Client: A serine on the strands of our target, bacterial holo-[acyl-carrier-protein] synthase, hydrogen-bonds to the backbone of a 68-residue minibinder.

The target is: MLHITGRVRGVGTDIVALQRIAEVCERHPRFPHRILTDAEYAYCQQGKKSFLQHLAGRFAAKEAIIKALGHKVPWRDMEILNHPSGQPYVNLTGEAAERAQGGKIHVSIAHEPTFAIAVAIWEGE

The starting binder is: SSELYRKIENGELSRTQALQAAGYLMISIHRNGDKEALKYLRIIAEQRKDDQAFEAVREFIELIDRRQ

The two are predicted to dock like this:
Amino acid sequence: MLHITGRVRGVGTDIVALQRIAEVCERHPRFPHRILTDAEYAYCQQGKKSFLQHLAGRFAAKEAIIKALGHKVPWRDMEILNHPSGQPYVNLTGEAAERAQGGKIHVSIAHEPTFAIAVAIWEGE
Amino acid sequence: SSELYRKIENGELSRTQALQAAGYLMISIHRNGDKEALKYLRIIAEQRKDDQAFEAVREFIELIDRRQ
């Protein structure tokens, strides 16, 4: 069922330097597990991108989601995985799912050697 | 800015610069109904139609078009 007043409920963007993430991981070795679900962690260990590039991308995407929702939610309530095509998709649980109110989150992530950028769109039910 | 819009028209933005510009434009469209921003967002989306990193940008445009 379509919402009459529009289906976009929020938009967020974020950019993060890989060096910042690397420095946080050095100080706090468990930081990746605080940010990533187990499924995300496993995904980030594979493919052509480094683990750091994957982690920075998910971090930027989750910050963008928080901005799109307008509320801080637990990192692990947001799970970003990839279809076989490589297209990302978002599973929400817990408090993140509650804030989304039955809607969907769409993300786009782009990587550079020294930073990652993401955008997030919250689509209403 | 006019310089950003010129770069968009000319296809001069890198992949990451284009996604950053798209995010800025989407926020302006969503918050202010900025019709000029929508014009340039469509140009970015067409230039990047085969790039998976822009799927959310294309979905945004489709959602806006359905509102009309």

Consultant: Every structure and every effect on binding here is computed, not measured.

Client: What does binder Arg67 to Glu do, in helix 4?

Consultant: It gives a large predicted gain and is carried forward. The arginine lies against target Gly6, while the glutamate just brushes target Arg7. A negative charge probably suits that positive neighbour.

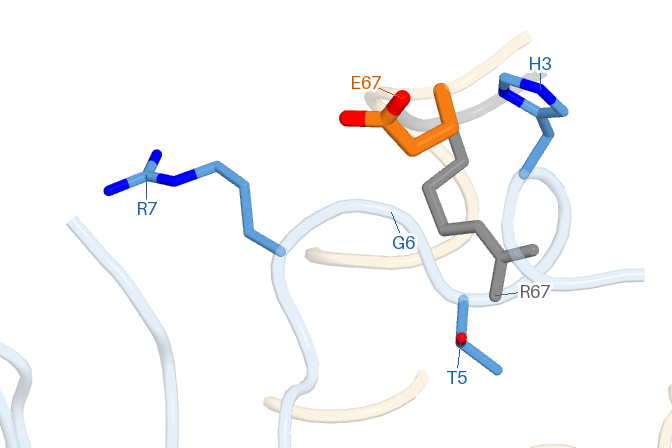
Arg67 to Glu near target Gly6 and Arg7, with the old side chain gray, the new one orange and target residues blue. In every panel, a dashed line is a polar contact in that particular model; the text goes by what most predictions agree on, which may be fewer bonds.

Client: And next door, binder Arg66 to Lys?

Consultant: That is expected to hurt, so arginine stays. It only grazes target Arg7 and Glu123, whereas lysine brings its charge close to Arg7, which may repel it.

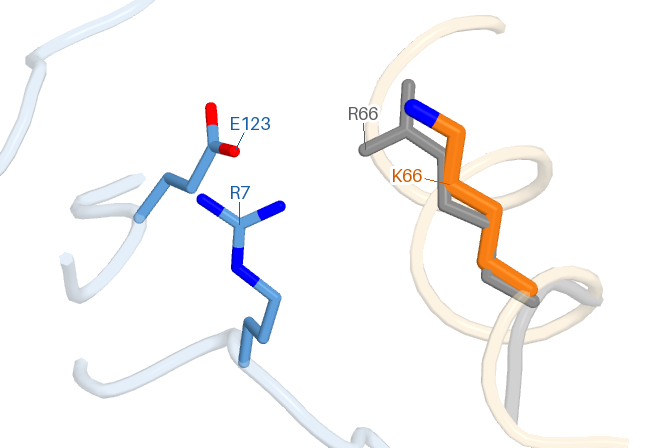
Arg66 to Lys, with target Arg7 and Glu123.

Client: What about binder Thr16 to Val, in helix 2?

Consultant: It is expected to help, and this mutant becomes the running best. Valine gives up a hydrogen bond to target Glu112 and contact with Phe115, but keeps touching Ala110, Glu112 and Ile117 and adds His111. This patch seems to prefer a nonpolar partner.

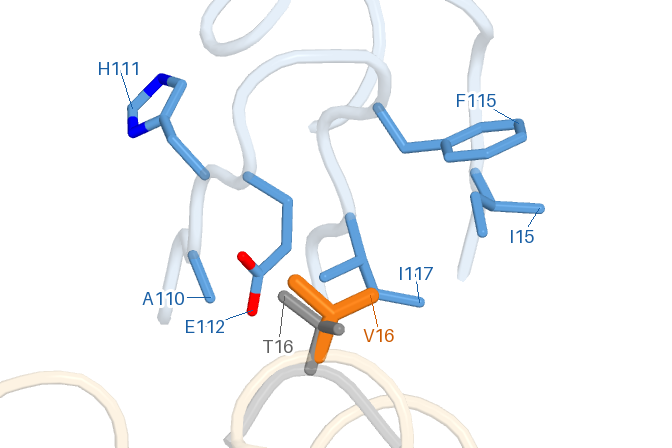
Thr16 to Val among target Ala110, His111, Glu112 and Ile117.

Client: Suppose we take binder Glu67 to Met?

Consultant: The predicted loss is large. In the running best, the glutamate rests on target Arg7 and hydrogen-bonds to the backbone of Val8. Methionine trades both for contact with target Gly6, suggesting that the carboxylate itself matters, beyond the removal of arginine.

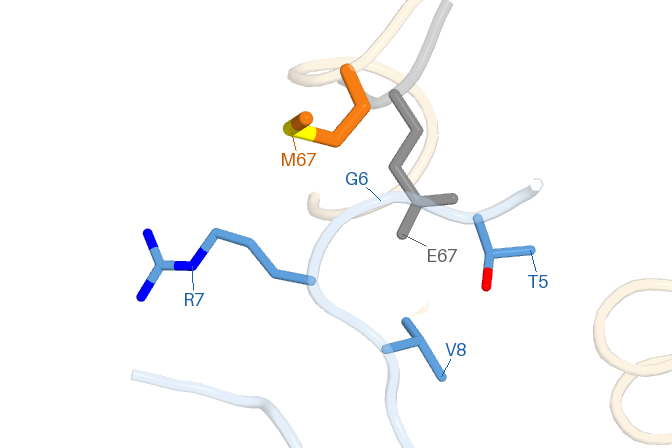
Glu67 to Met beside target Gly6, Arg7 and Val8.

Client: How does binder Leu63 to Val fare, in helix 4?

Consultant: It is expected to hurt badly. Leucine spans target Val8 and Glu123; valine touches Val8 and Ile4 but loses Glu123. It may be too short, and its branching near the backbone generally suits helices less well.

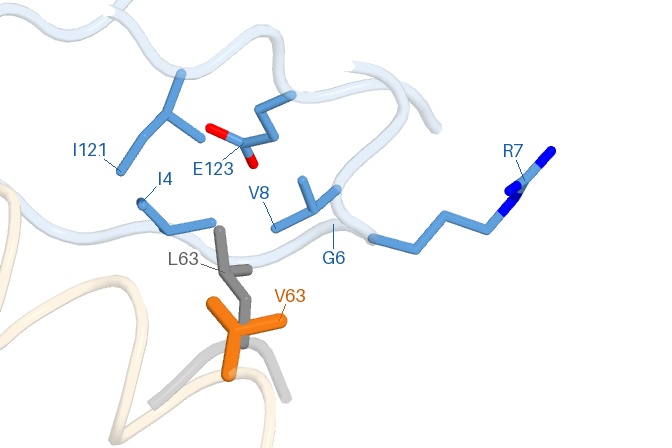
Leu63 to Val, with target Ile4, Val8 and Glu123.

Client: And binder Ala53 to Ile, in a loop?

Consultant: A predicted loss, so alanine remains. Position 53 keeps its backbone hydrogen bond to target Ser108, but binder Ala56 loses both its bond and its packing there. The extra bulk plausibly nudges the start of helix 4 away.

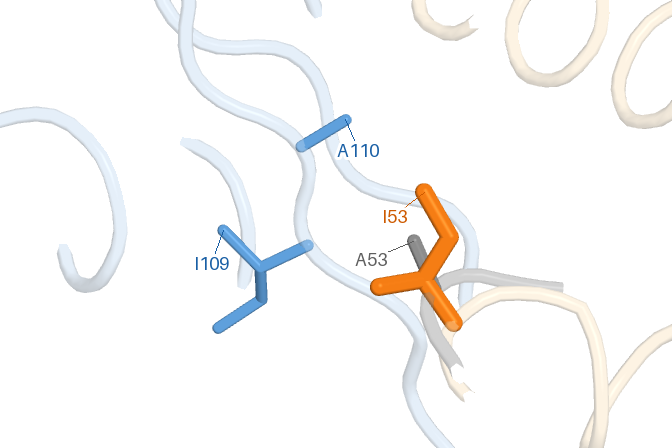
Ala53 to Ile near target Ile109 and Ala110.

Client: What comes of binder Glu59 to Ile, in helix 4?

Consultant: A predicted gain, which joins the running best. Isoleucine keeps the contact with target His106 and adds Ile4. Binder Glu62 and Leu63 now also meet target Ile4, and binder Arg66 hydrogen-bonds to its backbone. A more hydrophobic surface appears to draw that target loop in.

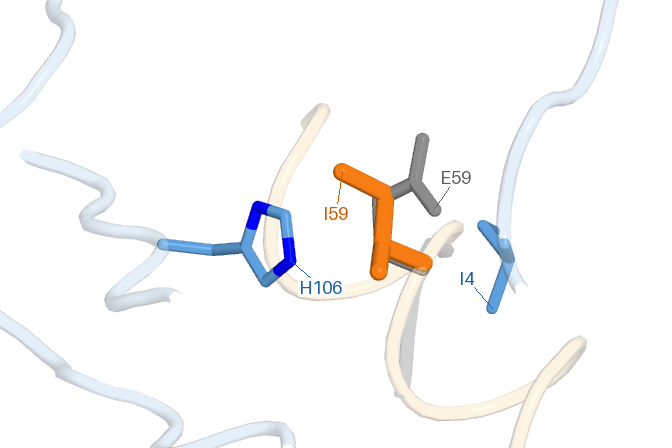
Glu59 to Ile, with target Ile4 and His106.

Client: One turn earlier, binder Glu55 to Ser?

Consultant: The prediction is essentially unchanged, and glutamate stays. It skims target Gln87 and Ser108. Serine sits against the first and bonds to the second through its own backbone, to no evident benefit.

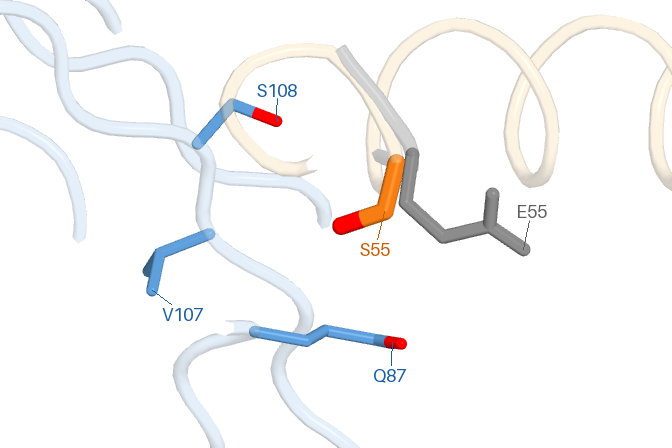
Glu55 to Ser beside target Gln87 and Ser108.

Client: What about binder Val16 to Trp?

Consultant: No real change is expected, so valine is retained. Of valine's four target partners, tryptophan keeps only Glu112, and several contacts with target Ile4 vanish. The contacts don't explain why this is tolerated.

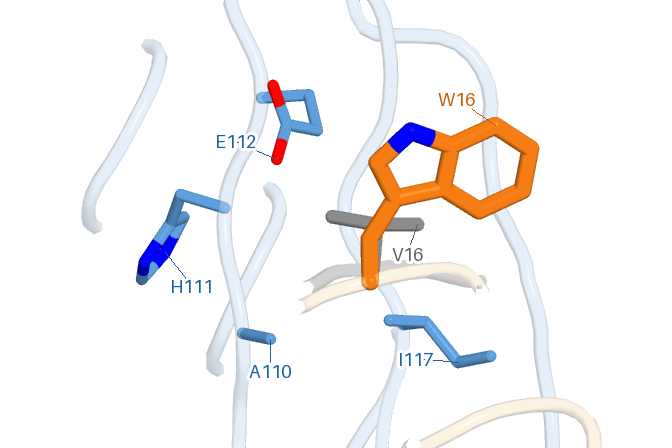
Val16 to Trp, with target Ala110, His111, Glu112 and Ile117.

Client: And the binder's loop residue, Gln52 to Asn?

Consultant: That is predicted to be neutral and is not kept. Glutamine hydrogen-bonds to target Ser85, and the shorter amide still reaches that residue's backbone.

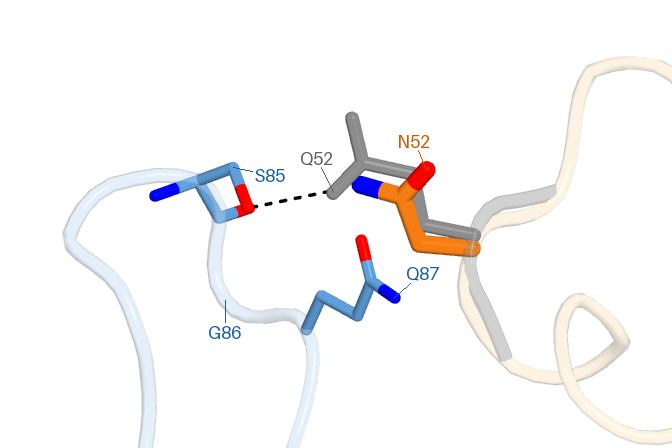
Gln52 to Asn near target Ser85, Gly86 and Gln87.

Client: How about binder Glu67 to Lys?

Consultant: This substitution is expected to hurt. Lysine leaves target Arg7 and the Val8 backbone for Ile4, while binder residues 62, 63 and 66 lose their hold on that isoleucine. This again points to a preference for glutamate.

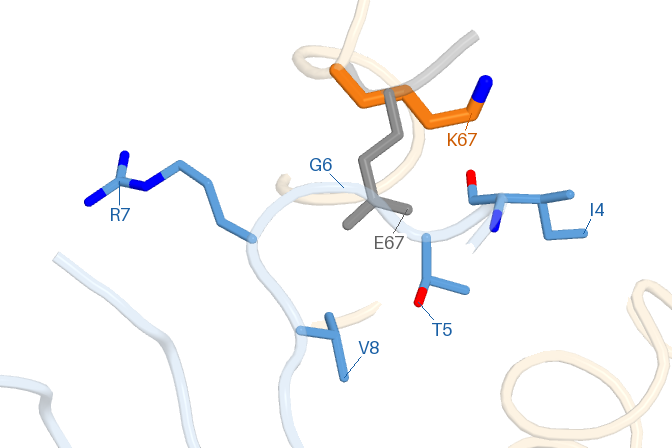
Glu67 to Lys, with target Ile4, Arg7 and Val8.

Client: Back in helix 2, binder His30 to Glu?

Consultant: That brings a large predicted loss. Histidine lies along target Val8, Arg9, Gly10 and Val11. Glutamate instead meets target Gly12 and Thr13, bonding to the latter's backbone, and the binder shifts, stripping its Val16 of most former contacts. The ring probably helps align the helix with this strand.

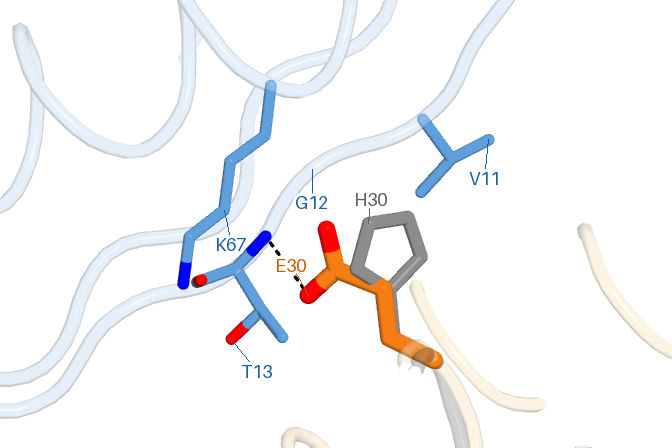
His30 to Glu near target Val11, Gly12 and Thr13, with the old binder laid onto the new pose.

Client: What does binder Gln52 to Ala do?

Consultant: It leaves predicted binding about level, and glutamine stays. Alanine makes no lasting contact with the target, so the hydrogen bond to target Ser85 looks dispensable.

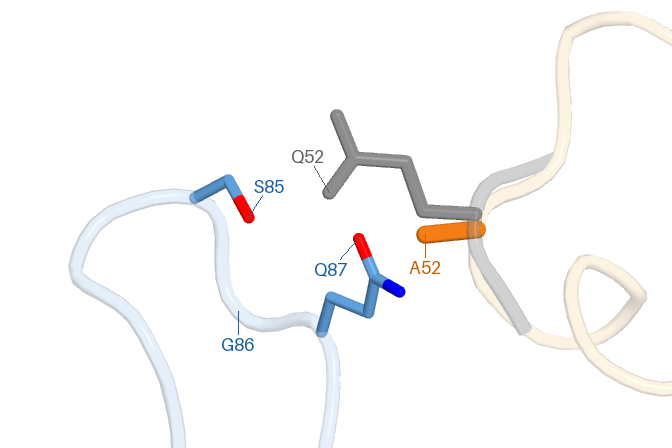
Gln52 to Ala, with target Ser85, Gly86 and Gln87.

Client: And binder Ile64 to Val, in helix 4?

Consultant: Neither gain nor loss is predicted, and the running best stands. Both side chains only graze target Val8, so one carbon fewer presumably matters little.

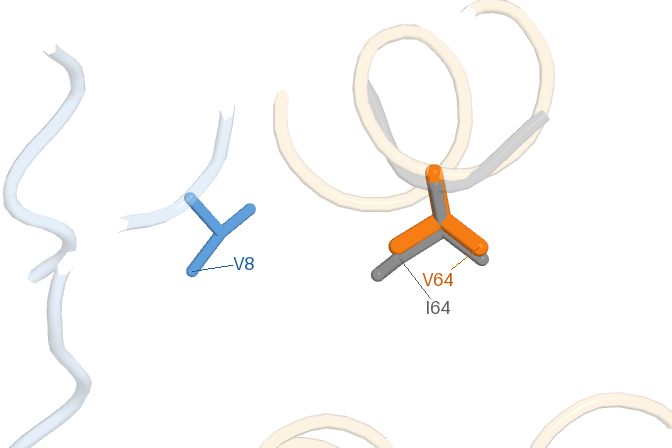
Ile64 to Val beside target Val8.

Client: What happens with binder Val16 to Glu?

Consultant: It is expected to hurt greatly. Glutamate still touches target His111, Glu112 and Ile117 but loses Ala110, and binder Gln20 comes off target Ile117. Placing a negative charge beside the target's Glu112 is a likely cause.

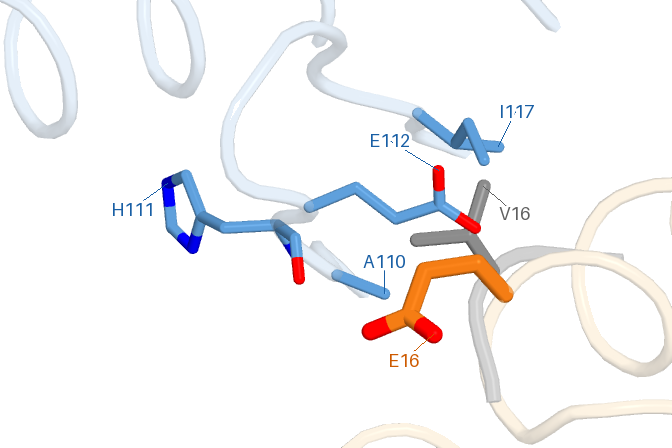
Val16 to Glu among target Ala110, His111, Glu112 and Ile117.

Client: And binder Phe60 to Ile, in helix 4?

Consultant: The mutant shows a heavy predicted loss. The ring covers target Val8, Val11 and Ile121. Isoleucine misses Val11, and several contacts with target Ile4 go too. This hydrophobic patch seems to need the broader side chain.

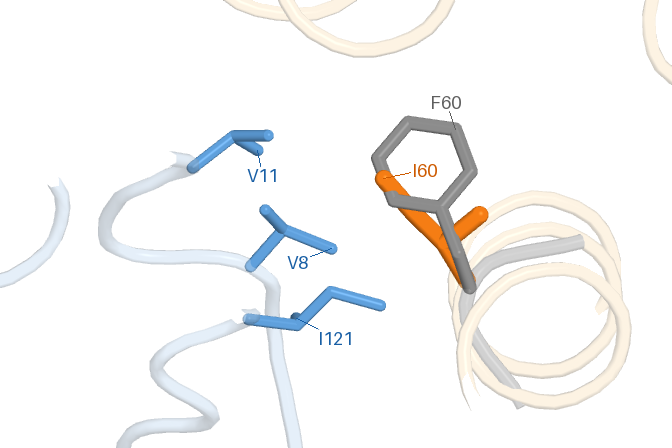
Phe60 to Ile, with target Val8, Val11 and Ile121.

Client: How does binder Leu19 to Gln fare, in helix 2?

Consultant: A large loss is predicted. Leucine nestles among target Ser108, Ile109, Ala110, Ile117 and Val119. With glutamine the binder cannot be placed reliably, so its contacts are unknown. Burying an amide on this mostly nonpolar surface is probably costly.

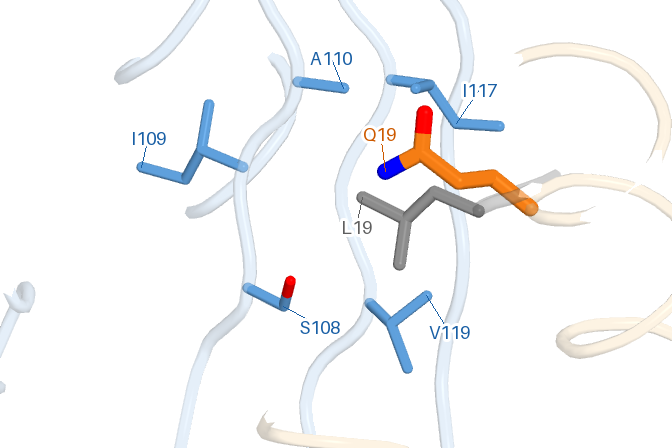
Leu19 to Gln, with target Ser108, Ile109, Ala110, Ile117 and Val119.

Client: What about binder Val16 to His?

Consultant: That is expected to hurt severely. Histidine leaves target Ala110, His111 and Ile117, hydrogen-bonds to Glu112 and Thr114, and touches Phe115. The binder moves, and its Leu19 loses target Ser108, Ile109 and Ala110. The new bonds, even with a salt bridge from binder Arg15 to target Glu112, apparently cannot repay that packing.

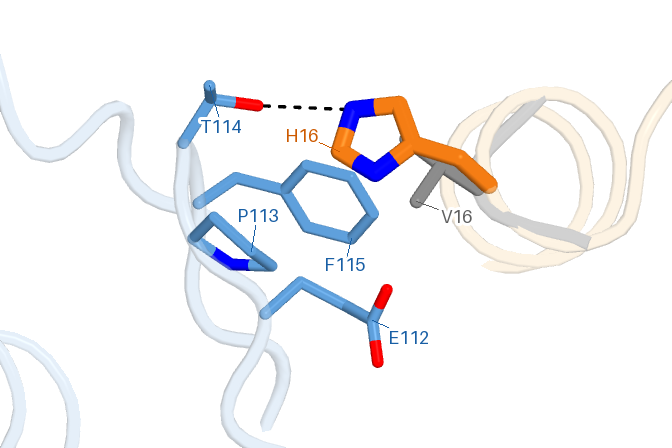
Val16 to His near target Glu112, Thr114 and Phe115, with the old binder laid onto the new pose.

Client: Which design comes out best overall?

Consultant: The one combining Arg67 to Glu, Thr16 to Val and Glu59 to Ile. It shows a large predicted gain over the start, and its interface is modelled with confidence.

Its sequence is: SSELYRKIENGELSRVQALQAAGYLMISIHRNGDKEALKYLRIIAEQRKDDQAFEAVRIFIELIDREQ

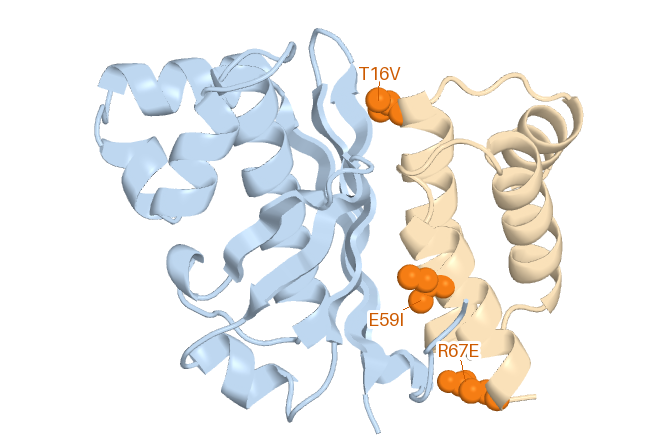
The whole final complex, with the target pale blue, the binder pale orange and the substituted Val16, Ile59 and Glu67 as orange spheres.

Client: So what does this target want from a binder?

Consultant: The predictions favor two helices laying hydrophobic side chains across the target's strands. On the binder, that means Leu19, a broad Phe60 and a full-length Leu63, with Ile59 reaching target Ile4 and a nonpolar residue such as valine at 16. They also favor binder His30 along the target strand from Val8 to Val11, an acidic residue at 67 beside target Arg7, and a small one at 53, where the backbone meets target Ser108.

Binder positions 52, 55 and 64 tolerate the substitutions tried. The predictions argue against glutamate or histidine at 16, glutamine at 19, glutamate at 30, bulk at 53, smaller side chains at 60 or 63, lysine at 66, and giving up the carboxylate at 67.